# Minibinder variants against adenosylcobinamide kinase

The target is adenosylcobinamide kinase from Halanaerobiales.

Target sequence: MGDSTKQSVLVLGGARSGKSSFAEDMAYNWGQEDVTYIATAEAGDEEMKERIQKHQESRPSTWKTVEETKDVASRIINLAQETEVILLDCLTVLVSNLLLQGEDFGTEDYEFVNGEEKAEAALTEIERLANNLKQASANIIIVSNEVGQGLVPPYPLSRVYRDTVGRANQIIAQVVDEVYITYAGLPVEIKELGRANKAKFRGQIDGG

Starting binder sequence: SSWMLLVIFRGADLDRPLTPDEVVAHVREEAGDFDSDADLEPIDPADPHRQLVRVDGELRFELTISEDGRHVDMRPLPPQ

This is the structural model for those sequences.
């Protein structure tokens, strides 16, 4: 039995930053044809189904696609026993699905309420995912959005969503081996750099 | 996803007044959070309070912005 070191990676970026292409290249480099792609798009949303189909057409046809909108933590454990690489696309949508489950957004007078309670429930599931990443027997690549830049959102759902995704990114970043951020198609590994900077300023700067 | 834009902006009361340009910027930013491009265009160039919303090149919504900038409503357009 070979001693195989499995790795986990978080890839962050904004729209059109190259994060998906970089993650797919990494997945192919690690697993070749033995990659399982987890799509977190909400089932039943016709527009999201079209988006999922487009992603399938751009990936190697030999990759398996699994749709899982909420219980990714359990799914990863099971799938890791059957595949060399798992590519989770994406944490942002997973968090949104968890945050908004049970909501009926089609009602005429919809109002988002109890945001703190809903965020805590979503983050509890992200913590479960983080714990399972430590145990997984496959290489795992997680794609997520960098959020929190730009305008101050003047509406409750956007503030809760941005805060929750940001906190989810931090939870996952703490447990994965590497974190990349992509800008203009250029990936930069930032976890080791971040540790070096925090160690450099320990005892002189609050935070960290 | 354009569906999330509907959820976020359907009949939304804002904490503070926004200009039409500020609302457009927020719609674009929210679309970007879900890896979509939103393009907005006034239905009448002289009236920026009513916008057509394209998501990833496809016309999806009409956005209305109240005159005082405190209320926005994104509504789906009928099927083509």
């Amino acid at each position: 039995m070979g001693d195989s070191t499995k790795q986990s990676v978080l890839v962050l970026g904004g729209a059109r930053s190259g994060k998906s292409s970089f993650a797919e290249d990494m997945a192919y480099n690690w697993g070749q044809e033995d990659v399982t792609y987890i799509a977190t798009a909400e089932a039943g949303d016709e527009e999201m189904k079209e988006r999922i189909q487009k992603h399938q057409e751009s990936r190697p046809s030999t990759w398996k696609t699994v749709e899982e909108t909420k219980d990714v933590a359990s799914r990863i454990i099971n799938l890791a026993q059957e595949t060399e690489v798992i590519l989770l696309d994406c944490l942002t949508v997973l968090v949104s699905n968890l945050l908004l489950q049970g909501e009926d957004f089609g009602t005429e007078d919809y109002e988002f309420v109890n945001g703190e309670e809903k965020a805590e429930a979503a983050l509890t599931e992200i913590e479960r995912l983080a714990n399972n990443l430590k145990q997984a027997s496959a290489n795992i690549i997680i794609v997520s959005n960098e959020v929190g830049q730009g305008l101050v959102p003047p509406y409750p759902l956007s503030r809760v969503y941005r805060d929750t995704v940001g906190r989810a990114n931090q939870i996952i970043a703490q447990v994965v081996d590497e974190v990349y951020i992509t800008y203009a198609g250029l990936p930069v590994e930032i976890k080791e750099l971040g540790r070096a900077n925090k160690a450099k300023f320990r005892g002189q700067i609050d935070g960290g | 996803s354009s569906w999330m834009l509907l959820v976020i902006f359907r009949g939304a009361d804002l904490d503070r007044p926004l200009t039409p340009d500020e609302v457009v910027a927020h719609v674009r930013e929210e679309a970007g959070d879900f890896d979509s491009d939103a393009d907005l265009e006034p239905i009448d160039p002289a009236d920026p309070h009513r916008q057509l919303v394209r998501v990833d090149g496809e016309l999806r919504f009409e956005l209305t912005i109240s005159e005082d900038g405190r209320h926005v409503d994104m509504r789906p357009l009928p099927p083509q």

All structures and binding effects here are computed rather than measured, and they may be mistaken.

1. With F9V, D15T and A25I together, the interaction is predicted to be undermined. In the starting binder, F9 rests on target Y155, D15 forms a backbone hydrogen bond with target P154 and a salt bridge with target R159, and A25 has no lasting contact. The variant cannot be placed reliably on the target, so its contacts are unknown, and no single mutation can be blamed. The starting design remains the incumbent, the best so far.

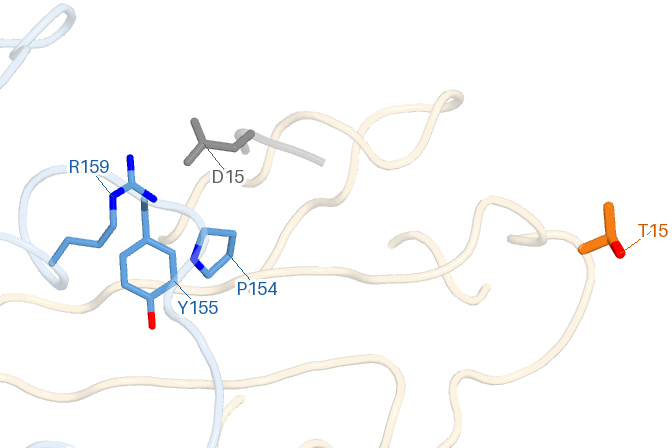
D15T is overlaid on the incumbent's pose, with the old side chain gray, the new one orange, and target P154, Y155 and R159 blue. These views use one predicted model apiece and draw its polar contacts as dashes; some don't hold up in repeat predictions, and the text doesn't count them.

2. Combining F34D, D35H and S36Q in the binder weakens predicted binding. Beforehand, F34 lies against target Y161, D35 pairs with target K19, and S36 only grazes target R51. Losing the aromatic ring or the salt bridge could plausibly be costly, but the variant's position is too uncertain to say. The incumbent stays.

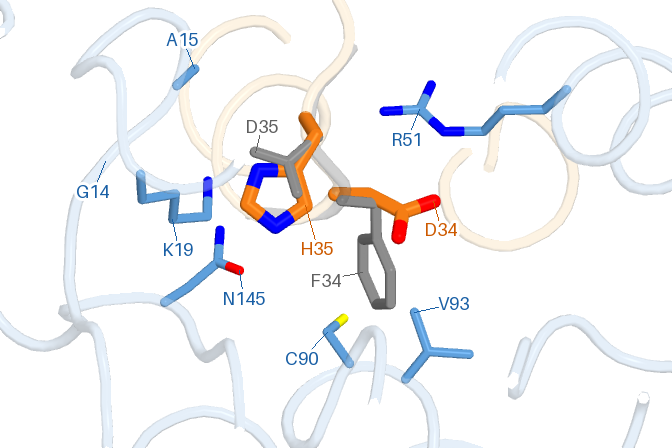
D35H and F34D are overlaid on the incumbent's pose near target K19, R51, V93 and N145.

3. W3R has essentially no predicted effect on binding. This first-helix position exchanges tryptophan's packing against target F105 for arginine's salt bridge to target E42. The charge pair may roughly make up for the lost aromatic contact. The mutation is not carried forward.

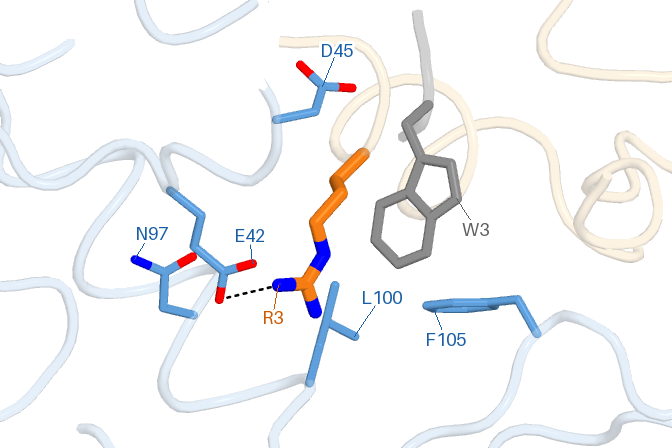
W3R is shown with target E42, D45, L100 and F105.

4. The change is E30A, and the binder's modelled hold is neither tighter nor looser. E30, in the second helix, hydrogen-bonds to target Y155 and S158 and forms a salt bridge with target R162. Alanine keeps none of this, although binder S2 and E29 gain hydrogen bonds to target E47 and G150, respectively. Glutamate's bonds may only just repay the cost of removing its charge from water. The incumbent is unchanged.

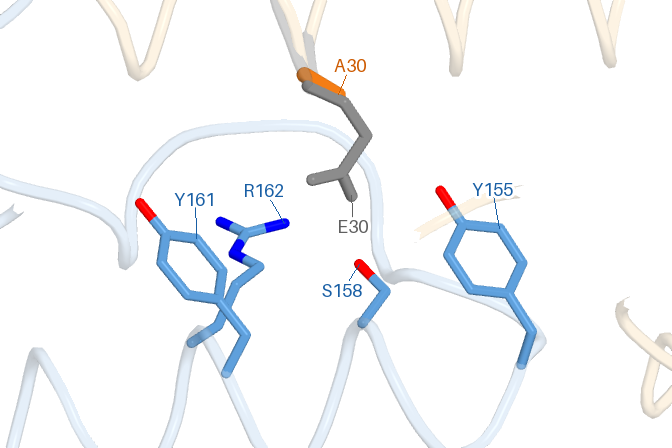
E30A is shown with target Y155, S158, Y161 and R162.

5. A25G leaves the computed stability of the complex about the same. Neither alanine nor glycine at this second-helix position touches the target consistently, so the missing methyl group probably matters little to the interface. The binder keeps A25.

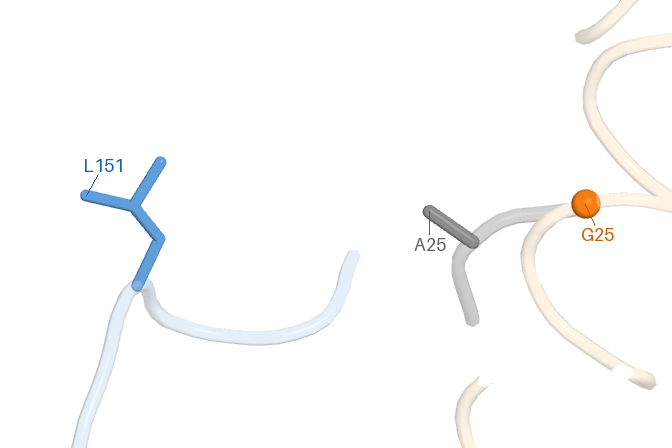
A25G is shown with target L151.

6. With W3K, the predicted interaction is largely undisturbed. The ring that lay against target F105 gives way to a flexible, positive side chain. The variant has no dependable placement, so contacts cannot explain the tie, and the starting design remains the incumbent.

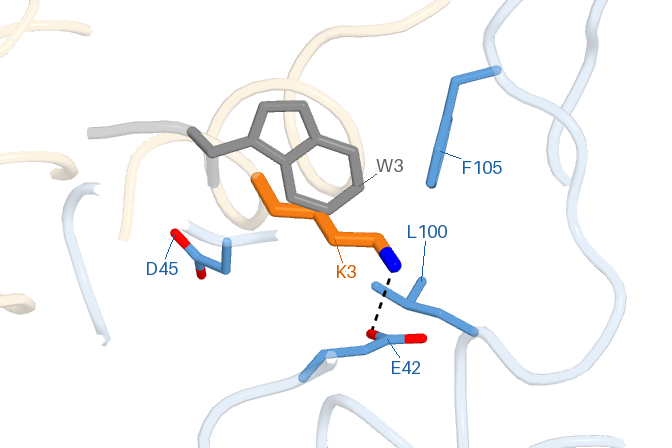
W3K is shown with target E42, D45, L100 and F105.

7. E29Q in the binder's second helix strengthens predicted binding. Glutamate hydrogen-bonds to the backbone of target L151, and glutamine keeps that bond while also settling against target G150, L151 and R162. A neutral amide is generally easier to bury than a carboxylate, which may suit this stretch of backbone and nonpolar surface. This variant becomes the incumbent.

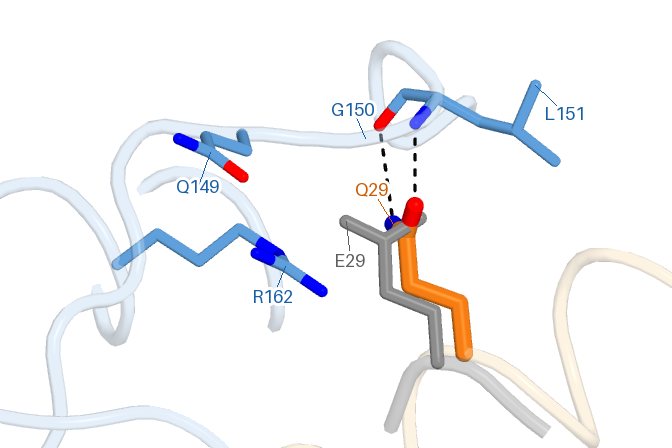
E29Q is shown with target Q149, G150, L151 and R162.

8. I8L is predicted to be neither favorable nor unfavorable. Isoleucine in the first helix leans on target Y155, whereas leucine leans on target L157 and hydrogen-bonds to Y155 through its backbone. Binder Q29 also loses its contact with target R162. Either branched hydrophobic side chain seems to serve here, and the incumbent keeps I8.

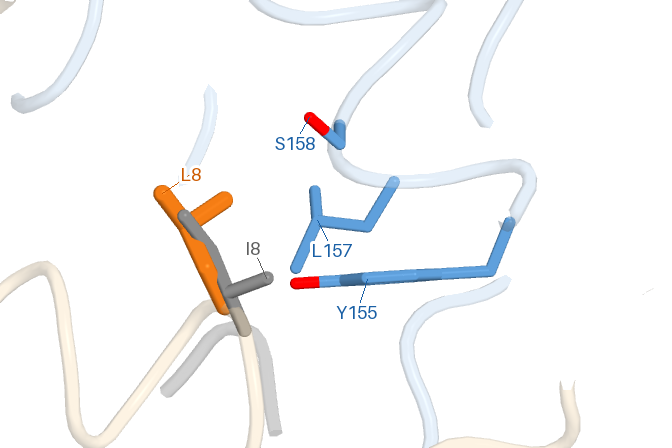
I8L is shown with target Y155, L157 and S158.

9. The mutation is R10H, and the expected hold on the target is about the same. In the incumbent, this loop arginine only brushes target F105 and E108. Histidine makes a hydrogen bond to the backbone of target T107, apparently too small a gain to matter. R10 is retained.

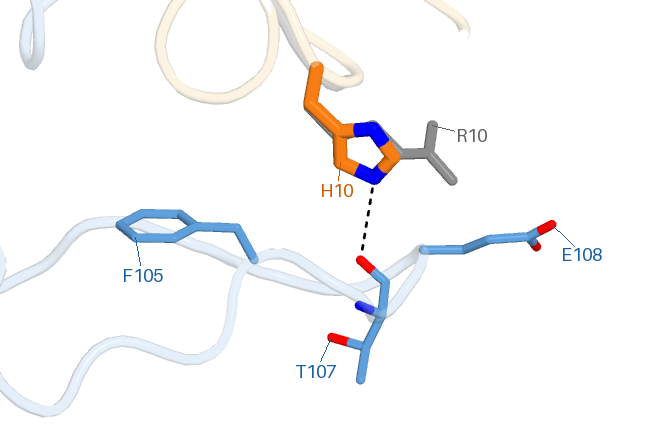
R10H is shown with target F105, T107 and E108.

10. E30L leaves the complex about as stable in the prediction. Glutamate's hydrogen bonds to target Y155 and S158 give way to leucine's packing against target Y161. Binder I8 gains contact with target L157 and S158, and binder G32 bonds to target N145, while Q29 moves off target R162. Nonpolar contact seems able to stand in for polar bonds here, but the incumbent stays.

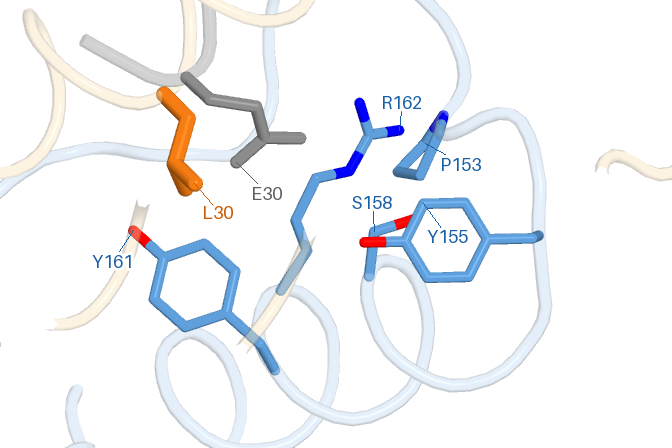
E30L is shown with target P153, Y155, S158, Y161 and R162.

11. Due to D35R, the modelled interaction is undermined. This loop aspartate forms a salt bridge with target K19, and its backbone hydrogen-bonds to target R51. Arginine would bring a positive charge toward these positive residues. Repulsion is a reasonable inference, though the variant's placement is unreliable, and a need for acid here also fits variant 2, which included D35H. D35 is kept.

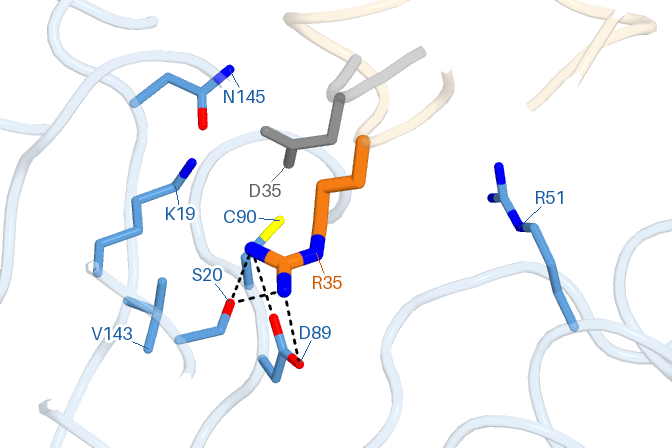
D35R is overlaid on the incumbent's pose near target K19, R51, D89 and N145.

12. W3R, now in the binder carrying Q29, strengthens predicted binding. Tryptophan lies against target E42, D45, L100 and F105, while arginine only skims E42, D45 and F105, and binder Q29 loses its contact with target R162. These contacts do not explain the gain, although a positive charge may suit the acidic neighbors. The same mutation was neutral in variant 3, so its effect appears to depend on the background. This variant becomes the incumbent.

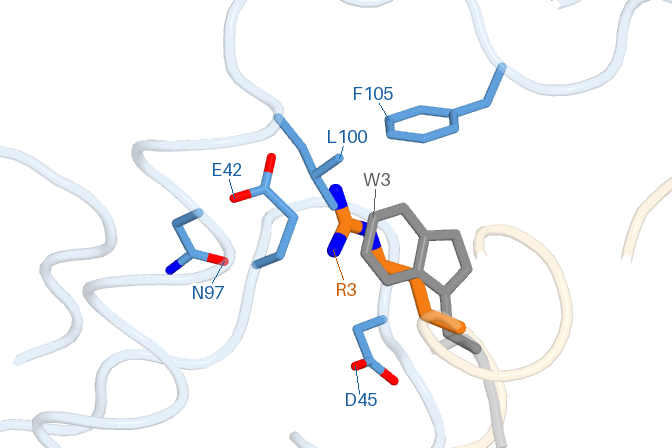
W3R is shown with target E42, D45, N97, L100 and F105.

13. L18Q, E30I and G32S together are predicted to be strongly favorable. Binder position 18 largely withdraws from target P154, and serine at 32, like glycine, hardly reaches target A15 and N145. Position 30 trades hydrogen bonds to target Y155 and S158 for packing against P153 and Y161. In the first helix, M4 gains target L157 and Y161 and V7 gains target F112, while binder D15 lets go of target P154 and R159. Broader hydrophobic packing may underlie the gain, but no mutation is isolated, and E30L alone was neutral earlier. All three pass into the new incumbent.

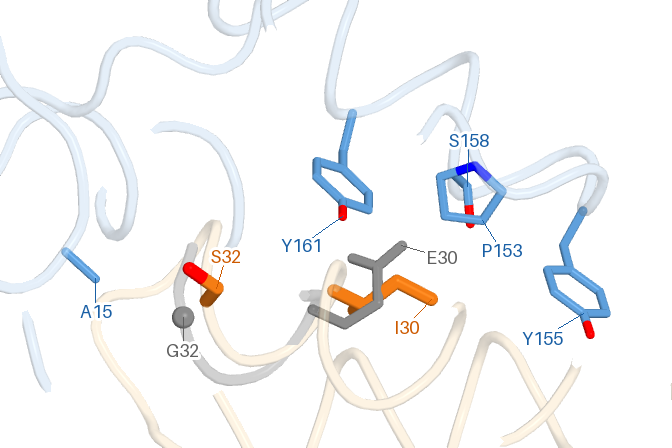
E30I and G32S are shown with target A15, P153, Y155, S158 and Y161.

14. The change is Q29E, and the binder's predicted hold is looser. Glutamine hydrogen-bonds to the backbone of target L151 and rests against L151 and P153, whereas glutamate turns to a salt bridge with target R162. Binder H26 loses its hydrogen bond to target Y155, and binder I8 and I30 lose packing against target Y161 and P153, respectively. The salt bridge and new contacts from binder I8 and R10 apparently cannot compensate. This agrees with variant 7, and Q29 stays.

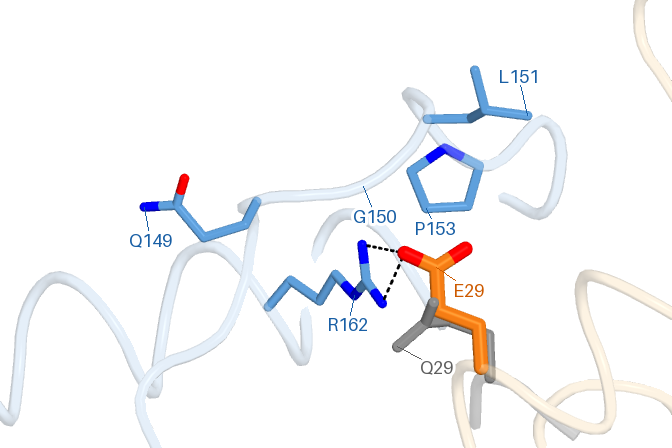
Q29E is shown with target G150, L151, P153 and R162.

15. Together, F9I, H26F and Q29D greatly destabilize the modelled complex. Binder position 9 swaps ring packing against target Y155 for a backbone hydrogen bond. F26 still meets target P153, P154 and Y155, but lacks histidine's hydrogen bond to Y155 and its contact with L151. D29 keeps the bond to target L151 and adds a salt bridge with R162. Binder L14 and D15 engage target P154, but M4 and V7 lose the packing gained in variant 13. A negative charge at 29 may again contribute, though its share cannot be separated. The incumbent stands.

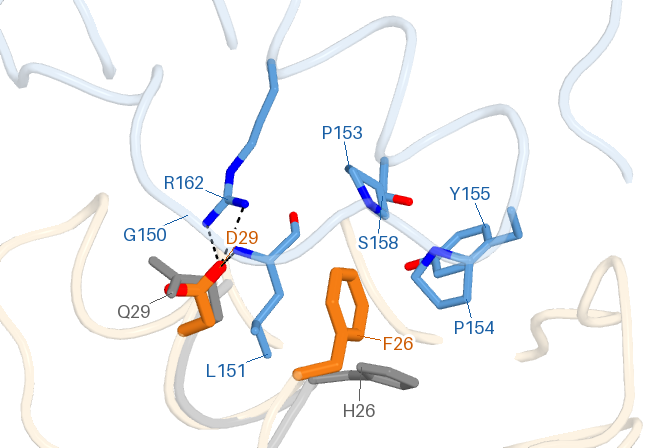
H26F and Q29D are shown with target L151, P153, P154, Y155 and R162.

16. Due to R10Q, the predicted interaction is severely undermined. In this incumbent, R10 hydrogen-bonds to the backbone of target F105 and T107 and lies against Y110. The shorter glutamine bonds to the backbone of target G106 and T107 but misses Y110. Binder M4, V7 and H26 also lose interactions with target L157, F112 and Y155, respectively, although D15 regains target P154. Arginine's reach may help seat the neighboring helix. It was scarcely engaged when R10H was tried, which could explain that earlier tie. R10 is kept.

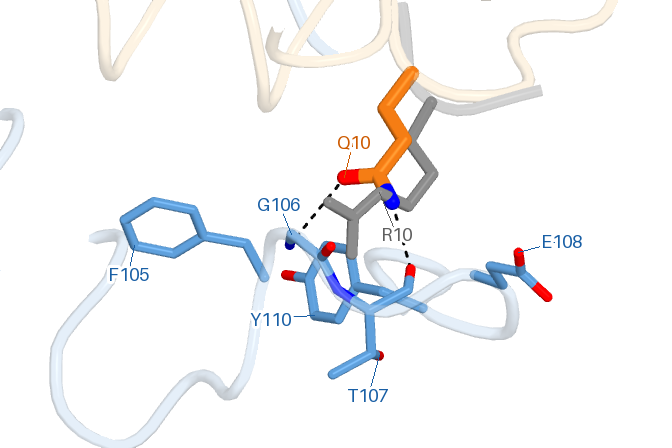
R10Q is shown with target F105, G106, T107, E108 and Y110.

The best design overall is variant 13, which carries W3R, L18Q, E29Q, E30I and G32S and is predicted to bind far better than the start.

Final binder sequence: SSRMLLVIFRGADLDRPQTPDEVVAHVRQIASDFDSDADLEPIDPADPHRQLVRVDGELRFELTISEDGRHVDMRPLPPQ

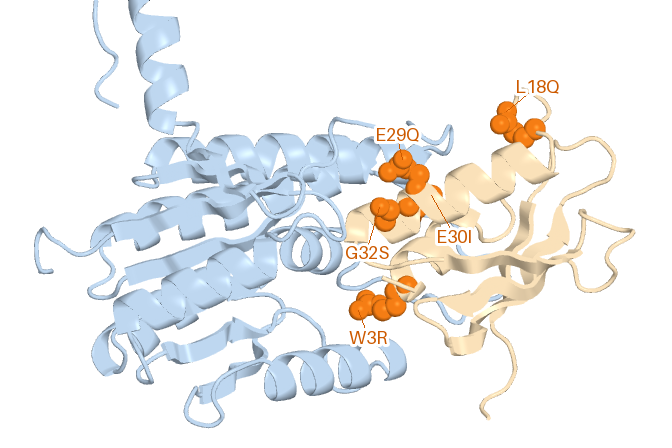
The final complex is shown with the target pale blue, the binder pale orange, and side chains that differ from the start as orange spheres.

The predictions favor a binder that covers the target's nonpolar surface with hydrophobic side chains. Binder M4, V7, I8 and F9 together cover target L100, F105, F112, Y155, L157 and Y161, while binder I30 and F34 meet Y161 from the second helix. Leucine also serves at position 8. Position 30 needs no charge, though the support for isoleucine comes only in combination with L18Q and G32S.

Around this core, the predictions favor a neutral amide at binder position 29 for the backbone of target L151, arginine at 10 for the target loop from F105 to Y110, and an acid at 35 facing target K19. Arginine at 3, near target E42, is favored once Q29 is present. Binder H26 hydrogen-bonds to target Y155, and binder D33 and D37 pair with target R162 and R16, though none of these is tested alone.

The changes to avoid, by these predictions, are a positive charge at binder position 35, glutamine in place of an engaged R10, and an acid at 29, even when it offers a salt bridge to target R162. Replacing the binder's rings at 9, 26 or 34 also calls for caution, although that evidence comes only from combined mutations.